Client: The target is an HpcH/HpaI aldolase/citrate lyase domain-containing protein. Its site mixes greasy side chains, strand backbone and acidic residues, so how does a nanobody cover the first while satisfying the others?

The target sequence: MAELRPNLEKRKLNEGKIVSVAMGPITGDLIEIFSQLDFDAIWLEAEHGPVDFADIPDLTRACDVWGKTSIVRVNRVNTGDIYRTLDSGAMGICVPHVNTAAEARAVVDAAKFGPIGHRGMYTSRHGIGVKDYVKKANEETLISIIIEDVEAINNLSEILETDHIDAFFVAPRGPRSKYGSYWRD

The starting nanobody: QVQLVESGGGSVQAGGSLRLSCAASGTTDSIFSMGWFRQAPGKEREGVAALLADLGVAYYADSVKGRFTVSLDNAKNTVYLQMNSLKPEDTALYYCAATQSGIVMRLRPSQFSYWGQGTQVTVSA

In silico complex, binder last:
């Protein structure tokens, strides 16, 4: 009986600890080289970088071999992009351009199995040989979202109260930001 | 390099109101969020409310929604917690907290880098 790989980044966050994320690797070889450094997770860039679905199984295997949590930033709020990424072996996802509570719930719905969401069951790479995979996966899958569009301002309170999201990346804006607004009009 | 000083705690009967204040000093231009946490004897510190300073957006724990309001006075770099319809279970040491990080983790203490010493709130039955 295989054990589900724990999401060490999510567990550290739940314990109130600082986690470190390495960005930049786009090949298994680079992941191996970067894994000589002392960090917790590897960011795989599929929104603004070359990572595609065909790459994810091999990249996440490289992360798994070296005990690093894989986090994939997907392109948008899209059910297919989310569950395909997770089924391919990502331990977490980051979804950009979330503007409403309904969109935030849609991310959860796509990323989590019942009873939390409606992610469909198929031969997910991390689930092979794992008893009770559906329940265990719901506890380990890390969900993060980015709130970066001006459109989201009036919805932000409701977005932030959405259950089952581990982290909300809220873009700085207005007079308290030294670098101006990162919010897209 | 942010310092936080709470005030306004005290004793009140159930159904009453209190207003807590938290004055921020130091590099306050870099503050992204300020919030309030509380810790009752024998319990873990729990999140109460937070405000995203530049955006003016607040969010609350379920146990206090509709009763508590967080607000910010930018001119004084002071965040307030207006506590109405107080209940004995609101009795706790209340902490002000601040962070420069744009990461929100649903009122978890790990989200916040700077902490005040706390102000006691006691609600009598």
């Amino acid at each position: 009986m295989a054990e589900l790989r724990p999401n060490l980044e999510k567990r550290k966050l739940n314990e109130g600890k600082i986690v470190s994320v390495a960005m930049g690797p786009i090949t298994g070889d680079l992941i191996e080289i970067f894994s000589q450094l002392d960090f917790d997770a590897i960011w795989l860039e599929a929104e603004h970088g070359p990572v595609d679905f065909a790459d994810i199984p091999d990249l996440t295997r490289a992360c798994d071999v070296w005990g690093k949590t894989s986090i994939v930033r997907v392109n948008r709020v899209n059910t297919g992009d989310i569950y395909r990424t997770l089924d391919s072996g990502a331990m977490g996802i980051c979804v950009p351009h979330v503007n409403t509570a309904a969109e935030a719930r849609a991310v959860v719905d796509a990323a989590k199995f019942g009873p939390i969401g409606h992610r469909g069951m198929y031969t997910s790479r991390h689930g092979i040989g794992v008893k009770d995979y559906v329940k265990k996966a719901n506890e380990e899958t890390l969900i993060s979202i980015i709130i970066e569009d001006v459109e989201a301002i009036n919805n932000l309170s409701e977005i932030l109260e959405t259950d089952h999201i581990d982290a909300f990346f809220v873009a700085p804006r207005g007079p308290r930001s030294k670098y101006g607004s990162y919010w897209r009009d | 390099q942010v310092q936080l000083v709470e005030s306004g705690g005290g004793s009140v009967q159930a159904g009453g109101s209190l207003r807590l204040s938290c004055a921020a000093s130091g590099t306050t231009d870099s503050i992204f969020s300020m919030g309030w946490f509380r810790q009752a004897p024998g319990k873990e510190r729990e999140g109460v409310a937070a405000l995203l300073a530049d955006l003016g957006v607040a969010y609350y724990a379920d146990s206090v929604k509709g009763r508590f309001t967080v607000s910010l006075d930018n001119a004084k770099n002071t965040v307030y917690l207006q506590m109405n319809s107080l209940k004995p279970e609101d009795t706790a040491l209340y902490y002000c907290a601040a962070t420069q990080s744009g990461i929100v983790m649903r009122l978890r203490p790990s989200q916040f880098s700077y902490w005040g010493q706390g102000t006691q709130v006691t609600v009598s039955a």

Consultant: The structures and binding outcomes here come from a predictive model, not from measurement. Numbering is sequential along each chain, with no antibody scheme.

Initially, the binder's CDR3 makes backbone hydrogen bonds with target F168 and V170, while CDR2 rests against a target helix at L156, S157 and L160. Each trial is compared with the parent sequence, the best design so far.

Client: What does Q to E at position 100 do?

Consultant: Predicted binding is essentially unchanged. Neither side chain at this CDR3 position keeps a contact with the target, so the new charge has no evident partner. The parent sequence stays.

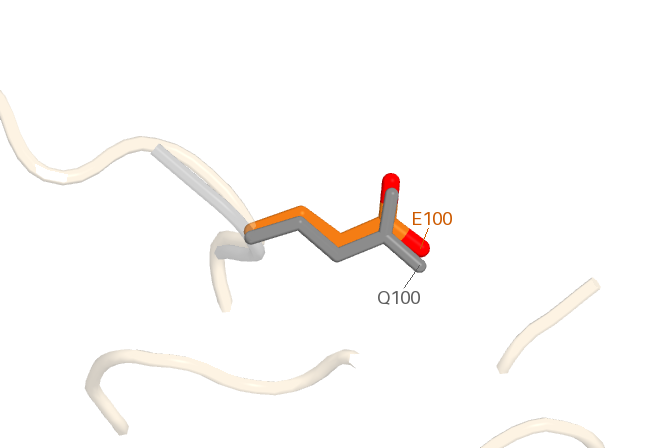
Q to E at position 100, with the old side chain gray and the new orange; target residues, blue in close-ups, are too distant to appear here. The close-ups each come from a single predicted structure, whose polar contacts are dashed; a bond that most other predictions lack is treated as absent in the text.

Client: And T to L at position 28, D to S at position 54 and L to E at position 55?

Consultant: The combination is predicted to weaken binding and is dropped. In CDR2, L55 lies against target R173 and W183; E55 forms a salt bridge with R173 and touches target L156, but leaves W183. Position 54 only grazes the target, and position 28 stays clear. Losing the tryptophan contact may matter, but no substitution is isolated.

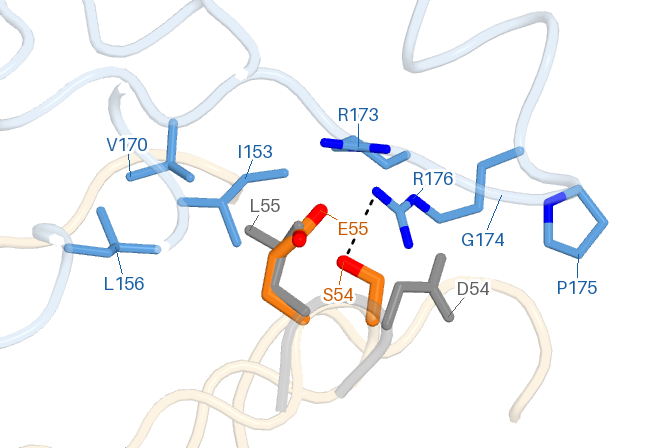
L to E at position 55 and D to S at position 54, with target L156, R173 and R176.

Client: How about Y to F at position 59?

Consultant: The calculation is indifferent, so Y59 stays. Either ring meets target L160, suggesting the hydroxyl is dispensable. Elsewhere, binder L55 gains contact with target L156, while binder K65 loses its salt bridge to target E161.

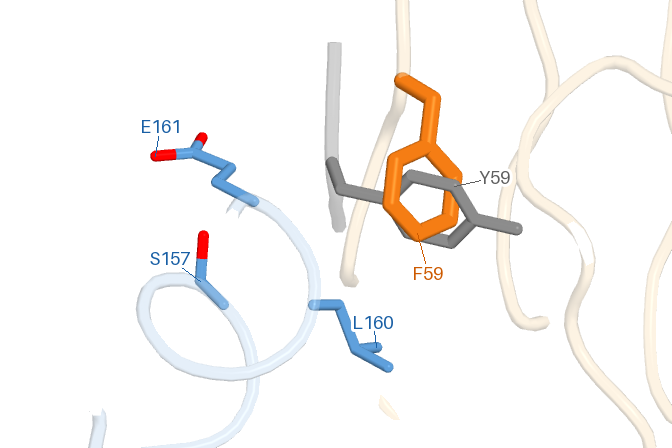
Y to F at position 59, with target S157, L160 and E161.

Client: M to Q at position 105?

Consultant: Binding is expected to be similar, and M105 remains. Contact with target A167 gives way to a hydrogen bond to the backbone of target L13, while binder R106 loses one to target T162. These changes may offset each other.

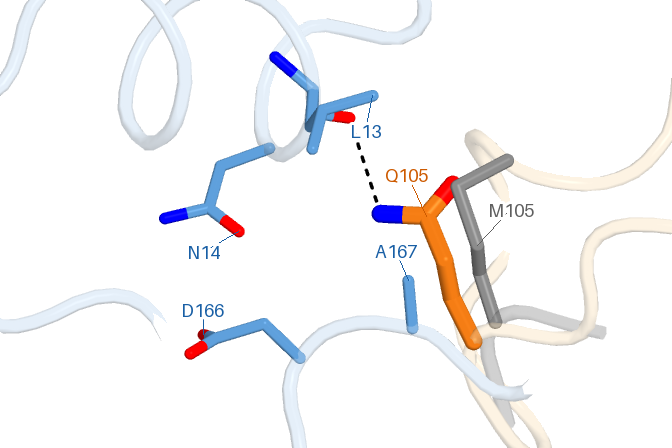
M to Q at position 105, with target L13 and A167.

Client: What about F to Y at position 32?

Consultant: It is disfavored by the calculation and set aside. Both rings at this CDR1 position sit against target V170, so the contacts do not explain the difference.

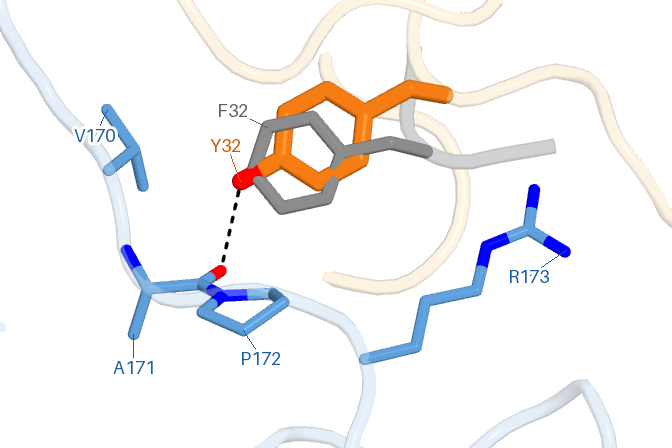
F to Y at position 32, with target V170 and P172.

Client: R to T at position 106?

Consultant: This variant is expected to be a much weaker binder and is discarded. R106, in CDR3, forms a salt bridge with target D163, hydrogen-bonds to the backbone of T162 and leans on F168. The variant cannot be placed reliably; short, neutral threonine probably cannot replace those interactions.

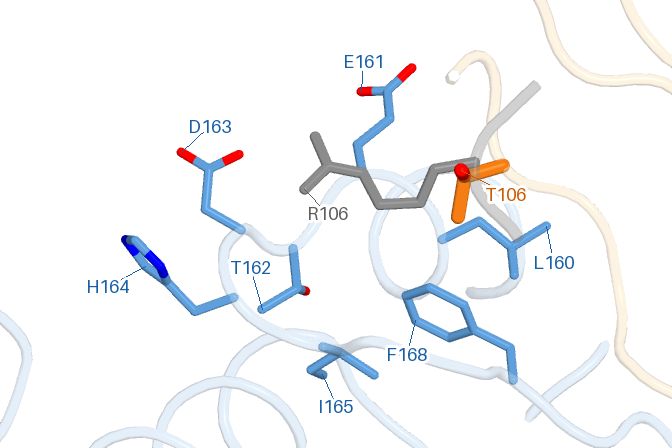
R to T at position 106, with target T162, D163 and F168.

Client: Take S to T at position 30, D to E at position 54 and S to K at position 110.

Consultant: Together they are predicted to weaken binding, so none is kept. Position 30 remains out of contact, E54 loses the aspartate's glancing contacts, and K110 meets target G16 as serine does. Binder M105 gains target L13, but binder R106 leaves target F168. The responsible substitution is unclear.

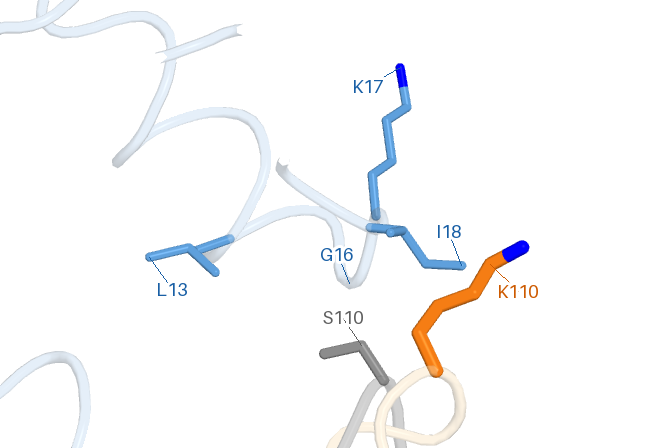
S to K at position 110, with target G16 and K17.

Client: D to Q at position 54, Y to I at position 59 and V to S at position 104?

Consultant: The calculation strongly disfavors the set, and the parent sequence stands. Binder V104 nestles against target L160 and F168, Y59 also covers L160, and D54 is peripheral. Polar serine may suit that greasy patch poorly, but with three changes and no dependable structure, this is conjecture.

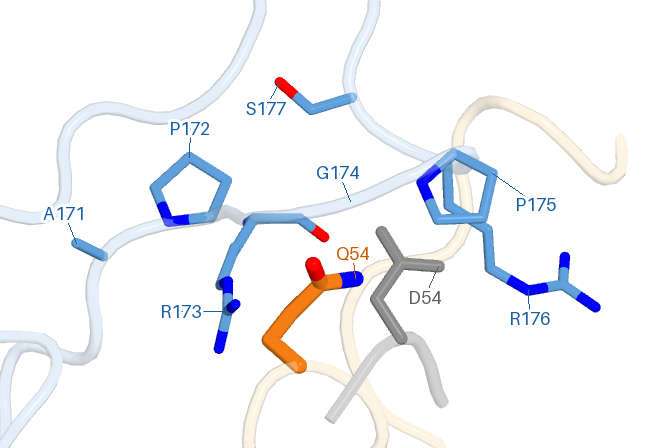
D to Q at position 54, overlaid on the parent sequence's pose, with target R173, G174 and P175.

Client: And V to A at position 104, alone?

Consultant: It is predicted to weaken binding greatly, so V104 stays. No trustworthy binding arrangement emerges. Alanine could still make valine's backbone hydrogen bond with target F168, which suggests that the missing nonpolar bulk against L160 and F168 is what matters.

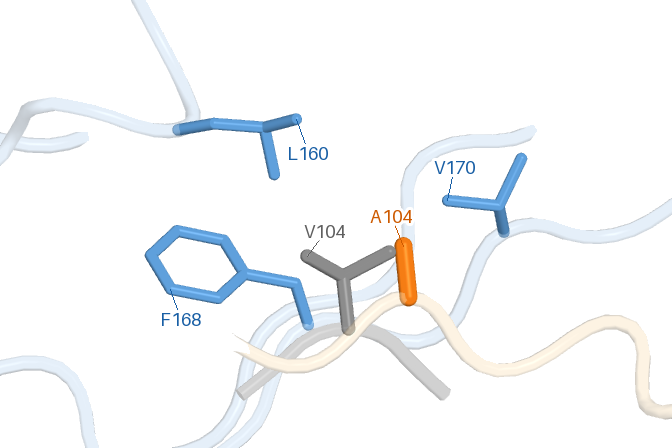
V to A at position 104, with target L160, F168 and V170.

Client: F to E at position 32?

Consultant: A weaker binder is expected, and F32 is retained. Glutamate loses the contact with target V170, although binder L55 and I103 pick up target I153 and A167, respectively. With tyrosine also disfavored, this position seems to prefer a wholly nonpolar side chain.

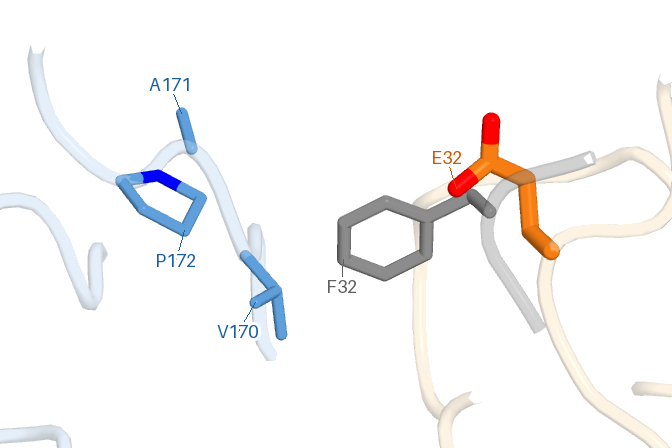
F to E at position 32, with target V170, A171 and P172.

Client: G to N at position 102?

Consultant: This is predicted to strengthen binding and enters the parent sequence. Asparagine keeps glycine's backbone pairing with target V170 and adds a side-chain hydrogen bond to that residue's backbone, plausibly securing CDR3 along the strand.

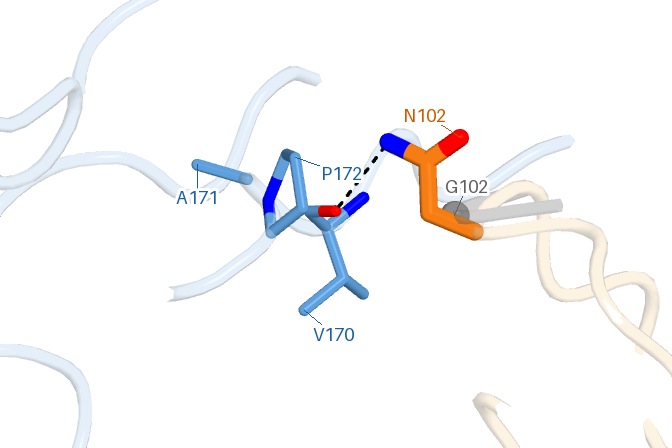
G to N at position 102, with target V170, A171 and P172.

Client: What of V to M at position 57, N to F at position 102 and R to T at position 108?

Consultant: Predicted binding is far weaker, and all are dropped. In the parent sequence, V57 touches target L156 and S157, N102 bonds to target V170, and R108 to target N14. The variant's placement is uncertain. Crowding or lost hydrogen bonds could contribute, but the effects cannot be separated.

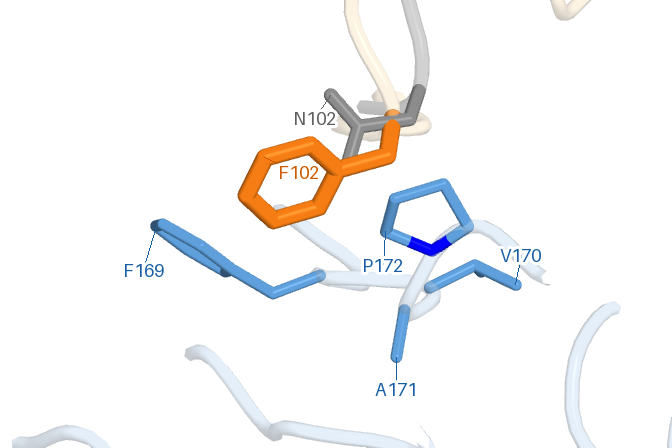
N to F at position 102, with target F169, V170 and P172.

Client: Y to I at position 59, by itself?

Consultant: The prediction hardly moves, so Y59 remains. Isoleucine still covers target L160, though not E161. Binder L52 loses target L156, and binder A58 its hydrogen bond to target S157. This tolerance hints that I59 is not the main problem in the earlier combination.

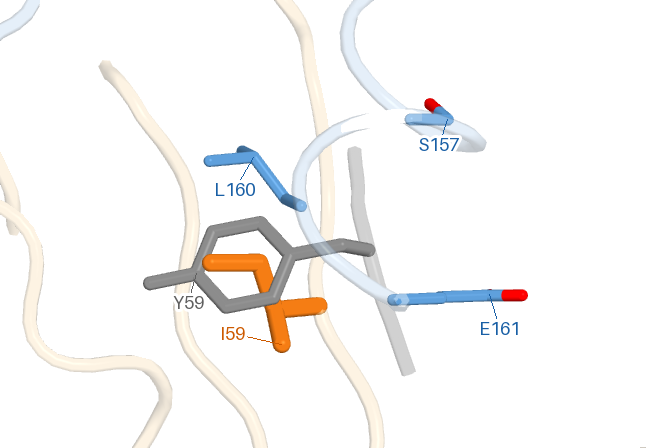
Y to I at position 59, with target S157, L160 and E161.

Client: A to L at position 53, Q to E at position 100 and R to K at position 106?

Consultant: The calculation favors this set, and all three carry forward. Lysine keeps arginine's interactions with target T162, D163 and F168 while giving up E161, and binder M105 gains contact with target A167. Neither L53 nor E100 holds a target contact, and E100 alone is neutral in the earlier trial. The contacts do not reveal the source of the gain.

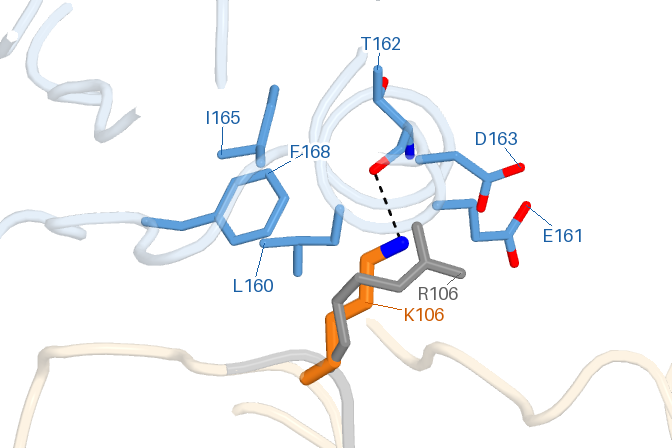
R to K at position 106, with target T162, D163 and F168.

Client: P to E at position 109?

Consultant: Expected binding is about the same, and P109 stays. Neither residue engages the target steadily.

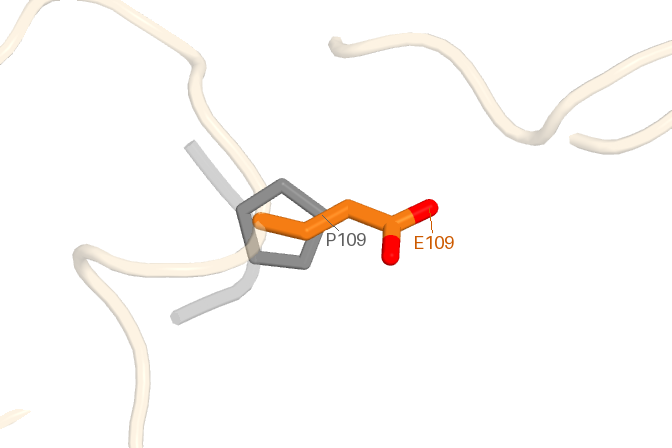
P to E at position 109, with no target residue near enough to draw.

Client: L to G at position 107?

Consultant: This is expected to be a stronger binder and becomes the parent sequence. Neither residue has a lasting target contact, but neighboring K106 now lies against target L160 and hydrogen-bonds to its backbone. K106 loses its salt bridge to target D163, and binder A58 its hydrogen bond to target S157. Glycine's flexibility may let the loop settle differently.

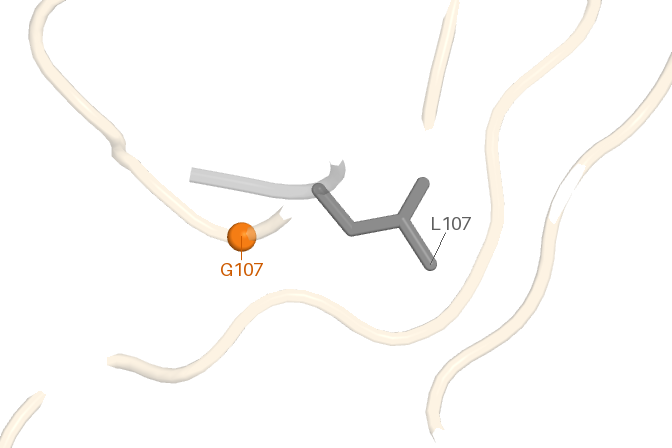
L to G at position 107, with no target residue near enough to draw.

Client: Which design is best overall?

Consultant: The one carrying L53, E100, N102, K106 and G107. It is predicted to bind far more strongly than the start, with a confidently modelled interface.

Its sequence: QVQLVESGGGSVQAGGSLRLSCAASGTTDSIFSMGWFRQAPGKEREGVAALLLDLGVAYYADSVKGRFTVSLDNAKNTVYLQMNSLKPEDTALYYCAATESNIVMKGRPSQFSYWGQGTQVTVSA

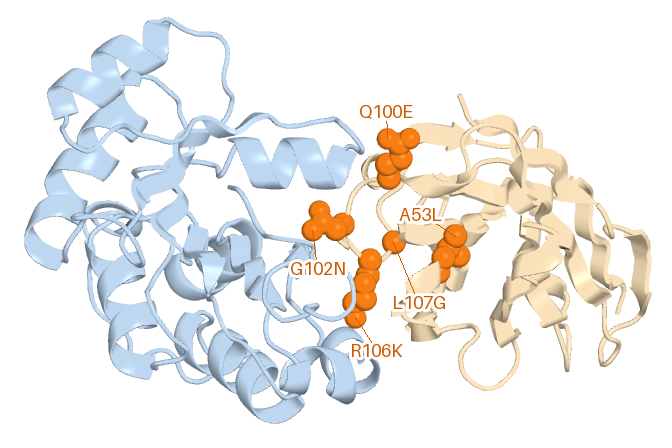
The final complex, with the target pale blue, the binder pale orange and side chains differing from the start as orange spheres.

Client: So what does this target want from a binder?

Consultant: The predictions favor a CDR3 paired with the target strand from F168 to V170. Binder position 102 benefits from an amide that reaches the backbone, 104 from valine's nonpolar bulk, and 106 from a long, positive side chain reaching the backbone around target T162, with glycine beside it at 107. Around that core, they favor phenylalanine at 32 against target V170 and accept tyrosine, phenylalanine or isoleucine at 59 against target L160.

They argue against shrinking 104, putting a short neutral residue at 106, or adding polarity at 32. Acidic substitutions away from the target, at 100 or 109, bring no predicted gain on their own.